# Fitting a minibinder to a Flavobacterium cytochrome c

How can a helical protein grip a surface made mostly of loops, where oily side chains lie among charges and exposed backbone? It must cover nonpolar groups without stranding polar ones away from water. That is the problem a 79-residue minibinder faces on this Flavobacterium protein, classed among the mono- and diheme cytochromes c.

Target sequence: MKKLFYLVTILSATGFFLSSFRSVNASAYEEKNSYQDPKNGKIQYERHCMMCHKENGEGVAKSFPPLAKSDFLNADSDRAIRIVIHGLYEPIVVNGKKYENFMVPHKDMSDKDIADVLTYVYDSWGNNKTKITPEMVKKQRVKK

Starting binder: NELLEEAEKMLDEFIETFSRMFRNILRAIKREAKLNGPNSPEVKEMKRQAEELYERYMKAAQEFWEVYFELKREVEAEQ

Structure prediction before any mutation:
């Protein structure tokens, strides 16, 4: 049962979902990469972030820091961009609590998708509403 | 929905177990870096192996997450 369910989901969701997503994105991308897309931001959060940071950005105690009302997130948006691209390998302190887990790099996410997801996060859960553009992401992607 | 709650609980337990194991691996890498330097061949190889293990583990977790999330959306759409 698990193997059949797994195979069916991979084949159906990947093919159909990518097709639909590409068609919509092609329309949205005609000229401007500085444009934030709130709907795409939520979709990217659900796909890449919510497993660990949870539906309301609350994280998991000791394991995954909160994104909601996060002093760490709100202090430095360039750092947040670098962490999404390159991962996080060192412990951090968020709202006075230590979190030691590794965050996986998302090197394969496009600059647009990273910009949209981070803008969604900053616009959510009482954060500081920073706007992240694809150009800001591109700038951080070349940094070490 | 009991099925969704059980699936989410299983995934959370799987991730937590891996997180504990991976923290130990990172501590071992840190100890080796103190002994031989962070740029030694030993530390570089340990880091490469750790990243490969993490990518394989997280890929599996992500695939289960996508199944779980699609089911969650279907249940919510039926309401």

All structures and outcomes here are computed, and no experiment backs them. Each trial mutates the parent sequence, meaning the best binder so far.

## Trial 1

What happens on changing isoleucine 15 to valine, arginine 23 to tyrosine and tryptophan 65 to glutamine?

Result: The trio is expected to reduce affinity. In the parent, first-helix Ile15 touches target Met51 and Phe64, Arg23 hydrogen-bonds to target Asn101, and second-helix Trp65 covers target Met50 and Met51. The variant cannot be placed reliably, and no single mutation can be blamed.

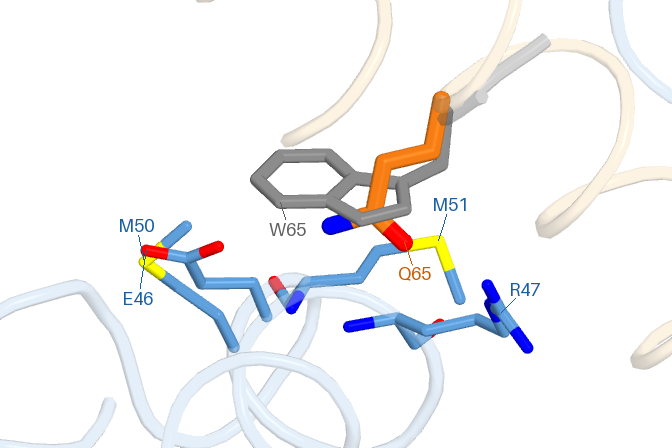
Tryptophan 65 to glutamine, overlaid on the parent's pose near target Glu46, Met50 and Met51, with the old side chain gray, the new orange and target residues blue. Throughout, dashed lines are the polar contacts of just the one model drawn; a bond that most other predictions lack is treated as absent in the text.

## Trial 2

How does the binder fare with alanine 61 to glutamine and glutamate 66 to aspartate?

Result: These mutations are expected to reduce affinity, leaving the binding geometry uncertain. The parent's Ala61 rests against target Met51, while Glu66 only grazes target Arg47. A longer, polar glutamine may crowd the methionine, though it is not tested alone.

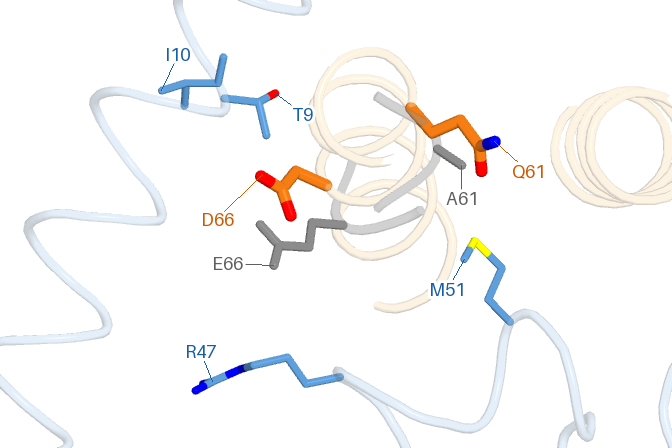
Alanine 61 to glutamine and glutamate 66 to aspartate, overlaid on the parent's pose near target Arg47 and Met51.

## Trial 3

What follows from methionine 10 to glutamate, phenylalanine 22 to lysine and tyrosine 54 to histidine?

Result: This combination is expected to enhance affinity and becomes the parent sequence. Where Phe22 touched only target Phe102, Lys22 lies along target Phe64, Asn101 and Phe102 and hydrogen-bonds to the Phe102 backbone. His54 gives up Tyr54's bond to that backbone but still meets target Val104. Position 10 makes no lasting contact.

The binder also shifts: its Ser19 gains contacts while Leu11 and Gln62 lose theirs. Lysine's nonpolar stem and polar tip plausibly suit this mixed patch, but the credit belongs to the set.

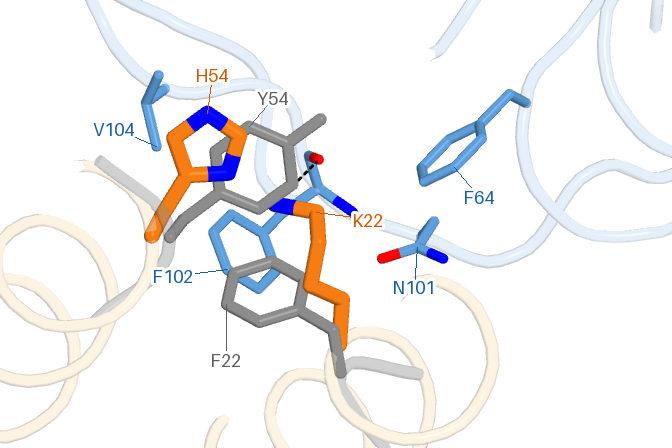
Phenylalanine 22 to lysine and tyrosine 54 to histidine near target Phe64, Phe102 and Val104, with the old binder overlaid on the new pose.

## Trial 4

What does leucine 11 to tryptophan do?

Result: Expected affinity stays about level, so the parent stands. Trp11 reaches target Met51, which Leu11 does not steadily touch, but binder Ile15 loses that same contact. One partner seems simply to replace another.

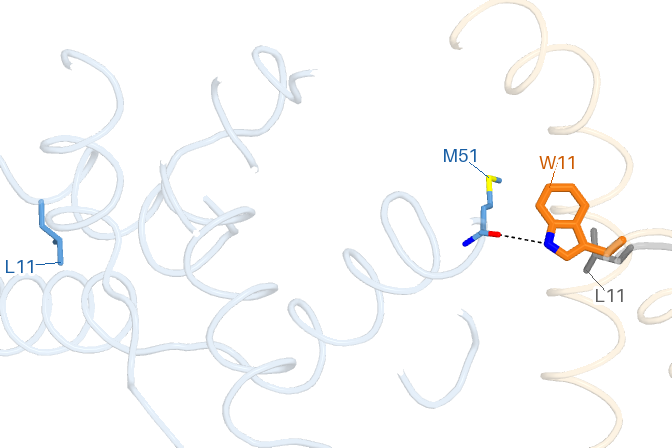
Leucine 11 to tryptophan beside target Leu11 and Met51.

## Trial 5

How do phenylalanine 18 to methionine and leucine 26 to phenylalanine affect binding?

Result: The pair is expected to enhance affinity, and both carry forward. Flexible Met18 reaches target Phe64, whereas Phe18 had no steady partner. Phe26 keeps leucine's contacts with target Tyr89, Glu100, Asn101 and Phe102 and adds Glu90 and Pro91, although binder Arg27 loses touch with Glu100. Either mutation could help by covering more surface.

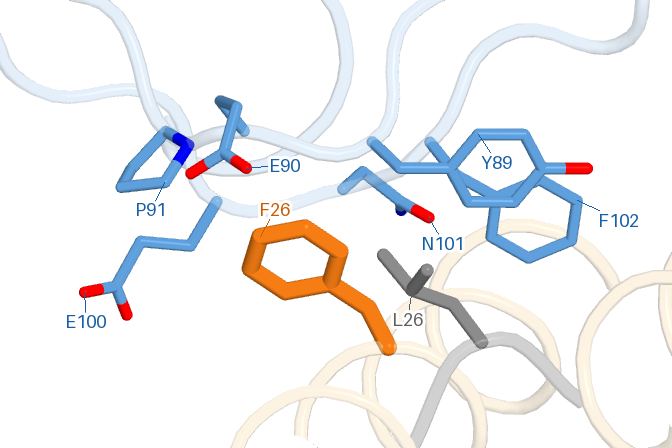
Leucine 26 to phenylalanine among target Tyr89, Pro91 and Phe102.

## Trial 6

What about isoleucine 25 to aspartate with tryptophan 65 to phenylalanine?

Result: Together they are expected to reduce affinity sharply, and no dependable pose emerges. The parent's Ile25 lies against target Phe102, and Trp65 against target Met50 and Met51. Burying a carboxylate against an aromatic ring is costly, making Asp25 the likelier, though unproven, cause.

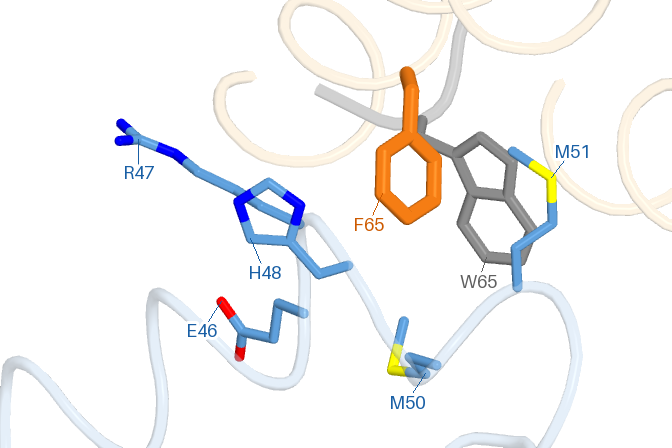
Tryptophan 65 to phenylalanine near target Met50 and Met51.

## Trial 7

What is the effect of alanine 50 to tyrosine?

Result: This one mutation is expected to reduce affinity greatly. The second helix's Ala50 already touches target Phe102 with just a methyl group. The variant's placement is uncertain, but there is probably no room for a ring.

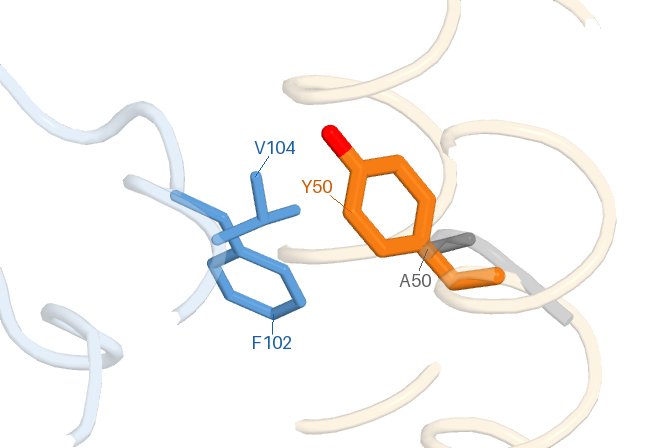
Alanine 50 to tyrosine beside target Phe102 and Val104.

## Trial 8

What comes of glutamate 10 to asparagine, glutamate 13 to aspartate and lysine 22 to tyrosine?

Result: Little change in affinity is expected, and none is kept. Positions 10 and 13 remain without steady contacts. Tyr22 still touches target Phe64 and Phe102 but lacks lysine's hydrogen bond, suggesting that bond is dispensable. Binder Glu51 also loses its packing against target Tyr89.

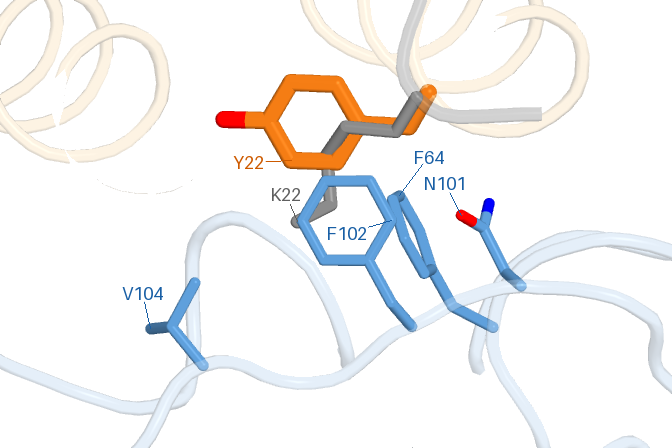
Lysine 22 to tyrosine near target Phe64 and Phe102.

## Trial 9

How does the binder respond to phenylalanine 64 to methionine?

Result: Affinity is expected to hold roughly steady, and the parent remains. Neither side chain consistently reaches the target from this second-helix position, which likely explains the tolerance.

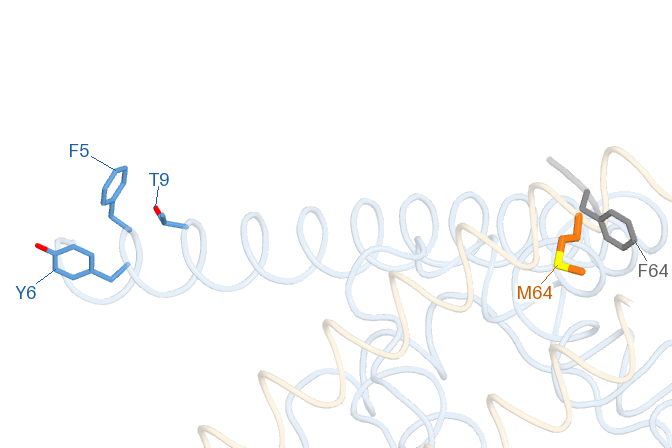
Phenylalanine 64 to methionine, shown with target Phe5, Tyr6 and Thr9.

## Trial 10

What if the mutation is phenylalanine 26 to lysine?

Result: Lysine is expected to reduce affinity steeply, with no trustworthy pose. The parent's Phe26 nestles among target Tyr89, Pro91 and Phe102. Although target Glu90 and Glu100 are also close, this niche apparently prefers a nonpolar occupant to a positive charge.

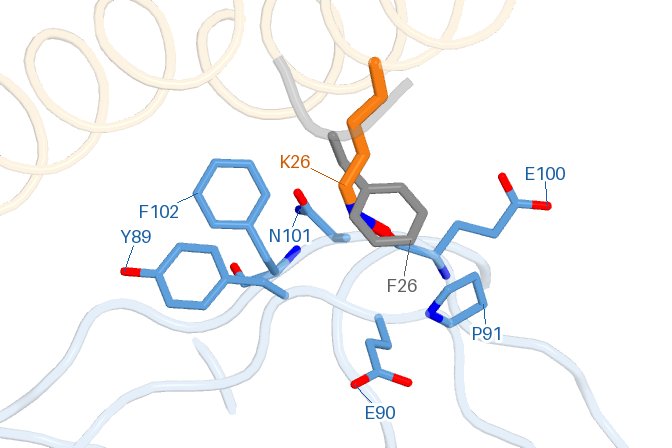
Phenylalanine 26 to lysine amid target Tyr89, Glu90, Pro91, Glu100 and Phe102.

## Trial 11

Where do lysine 47 to leucine, glutamate 55 to lysine and phenylalanine 64 to tyrosine lead?

Result: They are expected to reduce affinity substantially, and the variant has no convincing placement. In the parent, Lys47 leans on target Tyr89, Glu55 brushes target Val104, and binder Phe64 has no steady partner. These sparse contacts do not explain so large a loss.

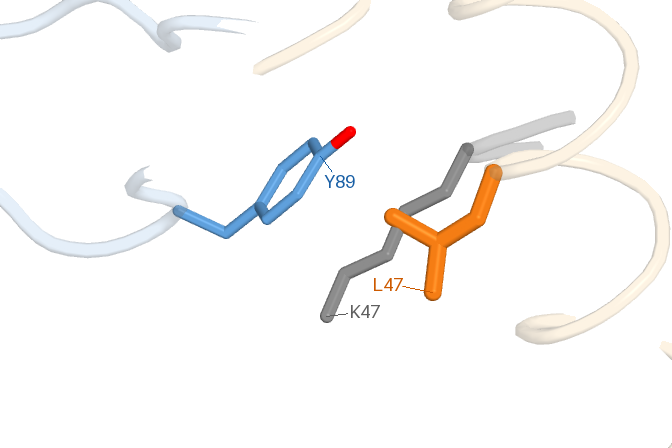
Lysine 47 to leucine beside target Tyr89.

## Trial 12

What does glutamate 10 to asparagine do alone?

Result: Expected affinity is essentially unchanged, so Glu10 stays. The pose shifts and Asn10 skims target Val8, where glutamate had no regular contact. This position appears peripheral.

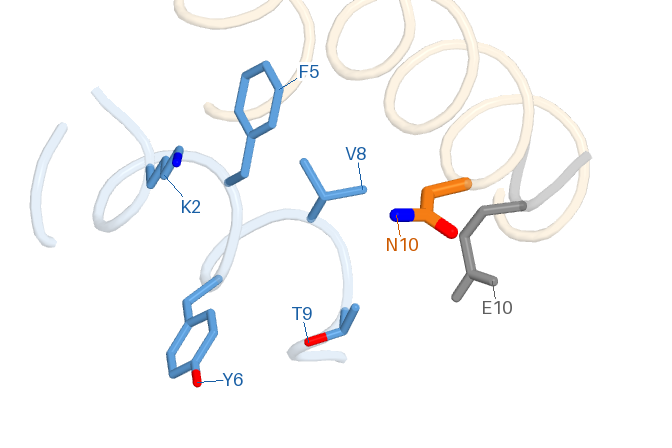
Glutamate 10 to asparagine near target Val8.

## Trial 13

What happens with serine 19 to glycine?

Result: Glycine is expected to enhance affinity and joins the parent sequence. It gives up serine's hydrogen bond to target Ser63 and contact with target Phe64, but keeps a backbone hydrogen bond to target Asn101. Binder Arg23 gains its own backbone bond to Asn101, while binder Phe69 leaves target Met50. Removing the side chain may let the first helix settle closer to Asn101.

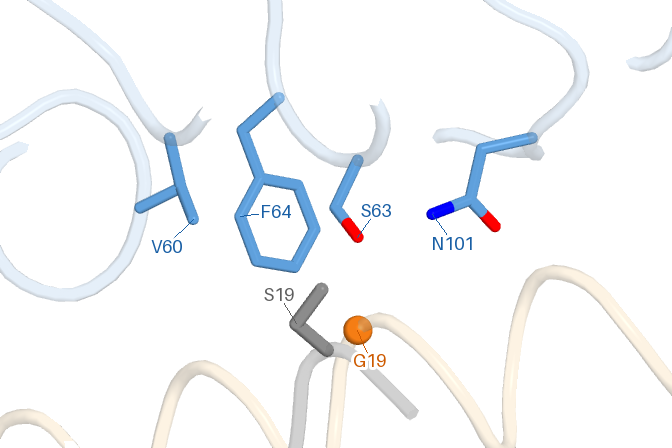
Serine 19 to glycine near target Ser63, Phe64 and Asn101.

## Trial 14

How do leucine 11 to phenylalanine and glutamate 51 to aspartate fare?

Result: The two are expected to reduce affinity. In a shifted pose, binder Phe11 and Gln62 gain contact with target Met51. Asp51 keeps glutamate's hydrogen bond to target Tyr89 and contact with Val104, but no longer lies against Tyr89 or Pro105. Since position 11 tolerated tryptophan, aspartate's shorter reach is the likelier cause.

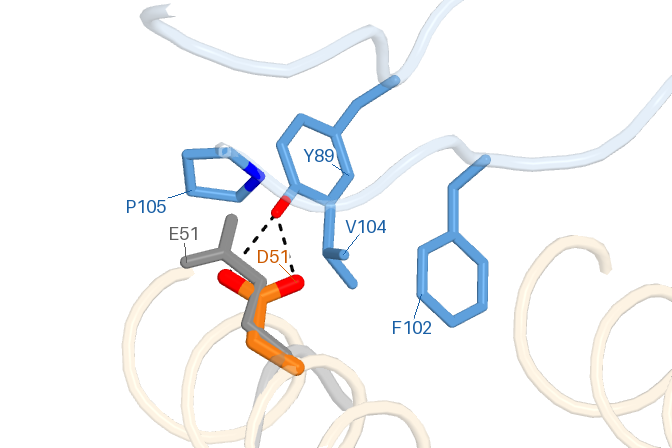
Glutamate 51 to aspartate near target Tyr89, Val104 and Pro105, with the old binder overlaid on the new pose.

## Trial 15

What follows from arginine 23 to asparagine and phenylalanine 26 to tyrosine?

Result: This pairing is expected to reduce affinity markedly, leaving the pose in doubt. The parent's Arg23 runs along target Lys62 and Asn101 and hydrogen-bonds to Ser63. Asparagine may be too short for that, or tyrosine's hydroxyl may fit poorly in Phe26's niche.

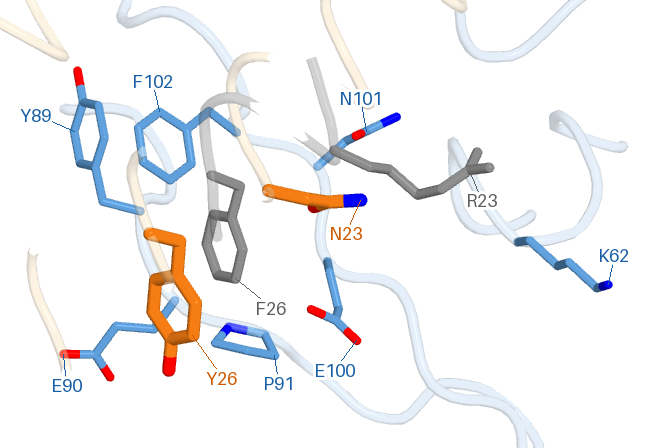
Arginine 23 to asparagine and phenylalanine 26 to tyrosine near target Lys62, Tyr89, Asn101 and Phe102.

## Trial 16

What is the effect of lysine 30 to glutamine and tryptophan 65 to lysine?

Result: These mutations are expected to enhance affinity, and both are kept. Gln30 trades a salt bridge with target Glu90 for a hydrogen bond to the target's Tyr89 backbone. Lys65 loses tryptophan's contact with target Met50 but still meets Met51, presumably through its carbon stem. Their separate contributions are unknown, but position 65 evidently need not be aromatic.

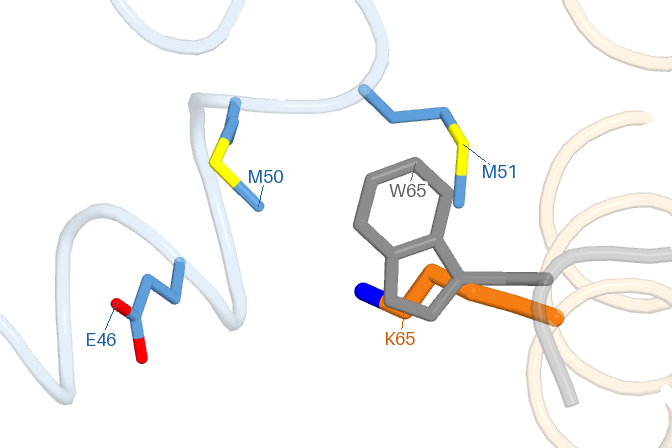
Tryptophan 65 to lysine near target Glu46, Met50 and Met51.

## What this target wants

The best design combines trials 3, 5, 13 and 16. It has a confidently modelled interface and is expected to bind far better than the start.

Final binder: NELLEEAEKELDEFIETMGRMKRNIFRAIQREAKLNGPNSPEVKEMKRQAEELHERYMKAAQEFKEVYFELKREVEAEQ

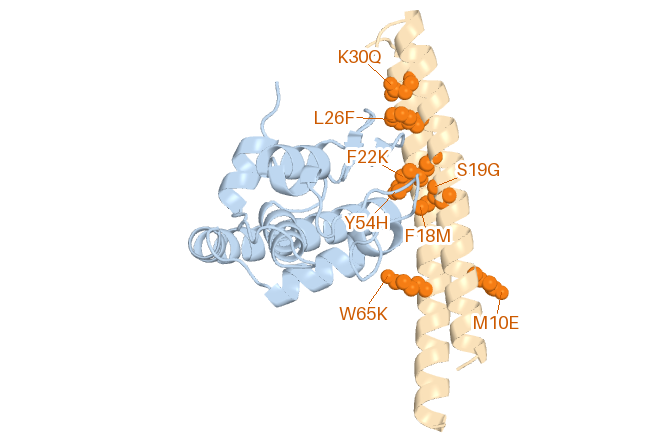
The final complex, with the target pale blue, the binder pale orange and side chains differing from the start as orange spheres.

The predictions favor nonpolar cover around target Phe102: phenylalanine at binder position 26, isoleucine at 25 and a small alanine at 50. Binder Ile15 and Met18 cover target Phe64, while Ile15, Met58, Ala61 and Lys65 gather around target Met51.

Along the target's loops, they favor glycine at binder position 19 and long side chains that combine packing with hydrogen bonding: Arg23, Glu51 and Lys22, though tyrosine also serves at 22. Binder Gln30 and His54 complete the contacts with target Tyr89 and Val104.

The clearest things to avoid are lysine at 26 and a bulky ring at 50. Evidence from combined mutations also argues against a charge at 25, a larger residue at 61, shortening 51 or replacing Arg23.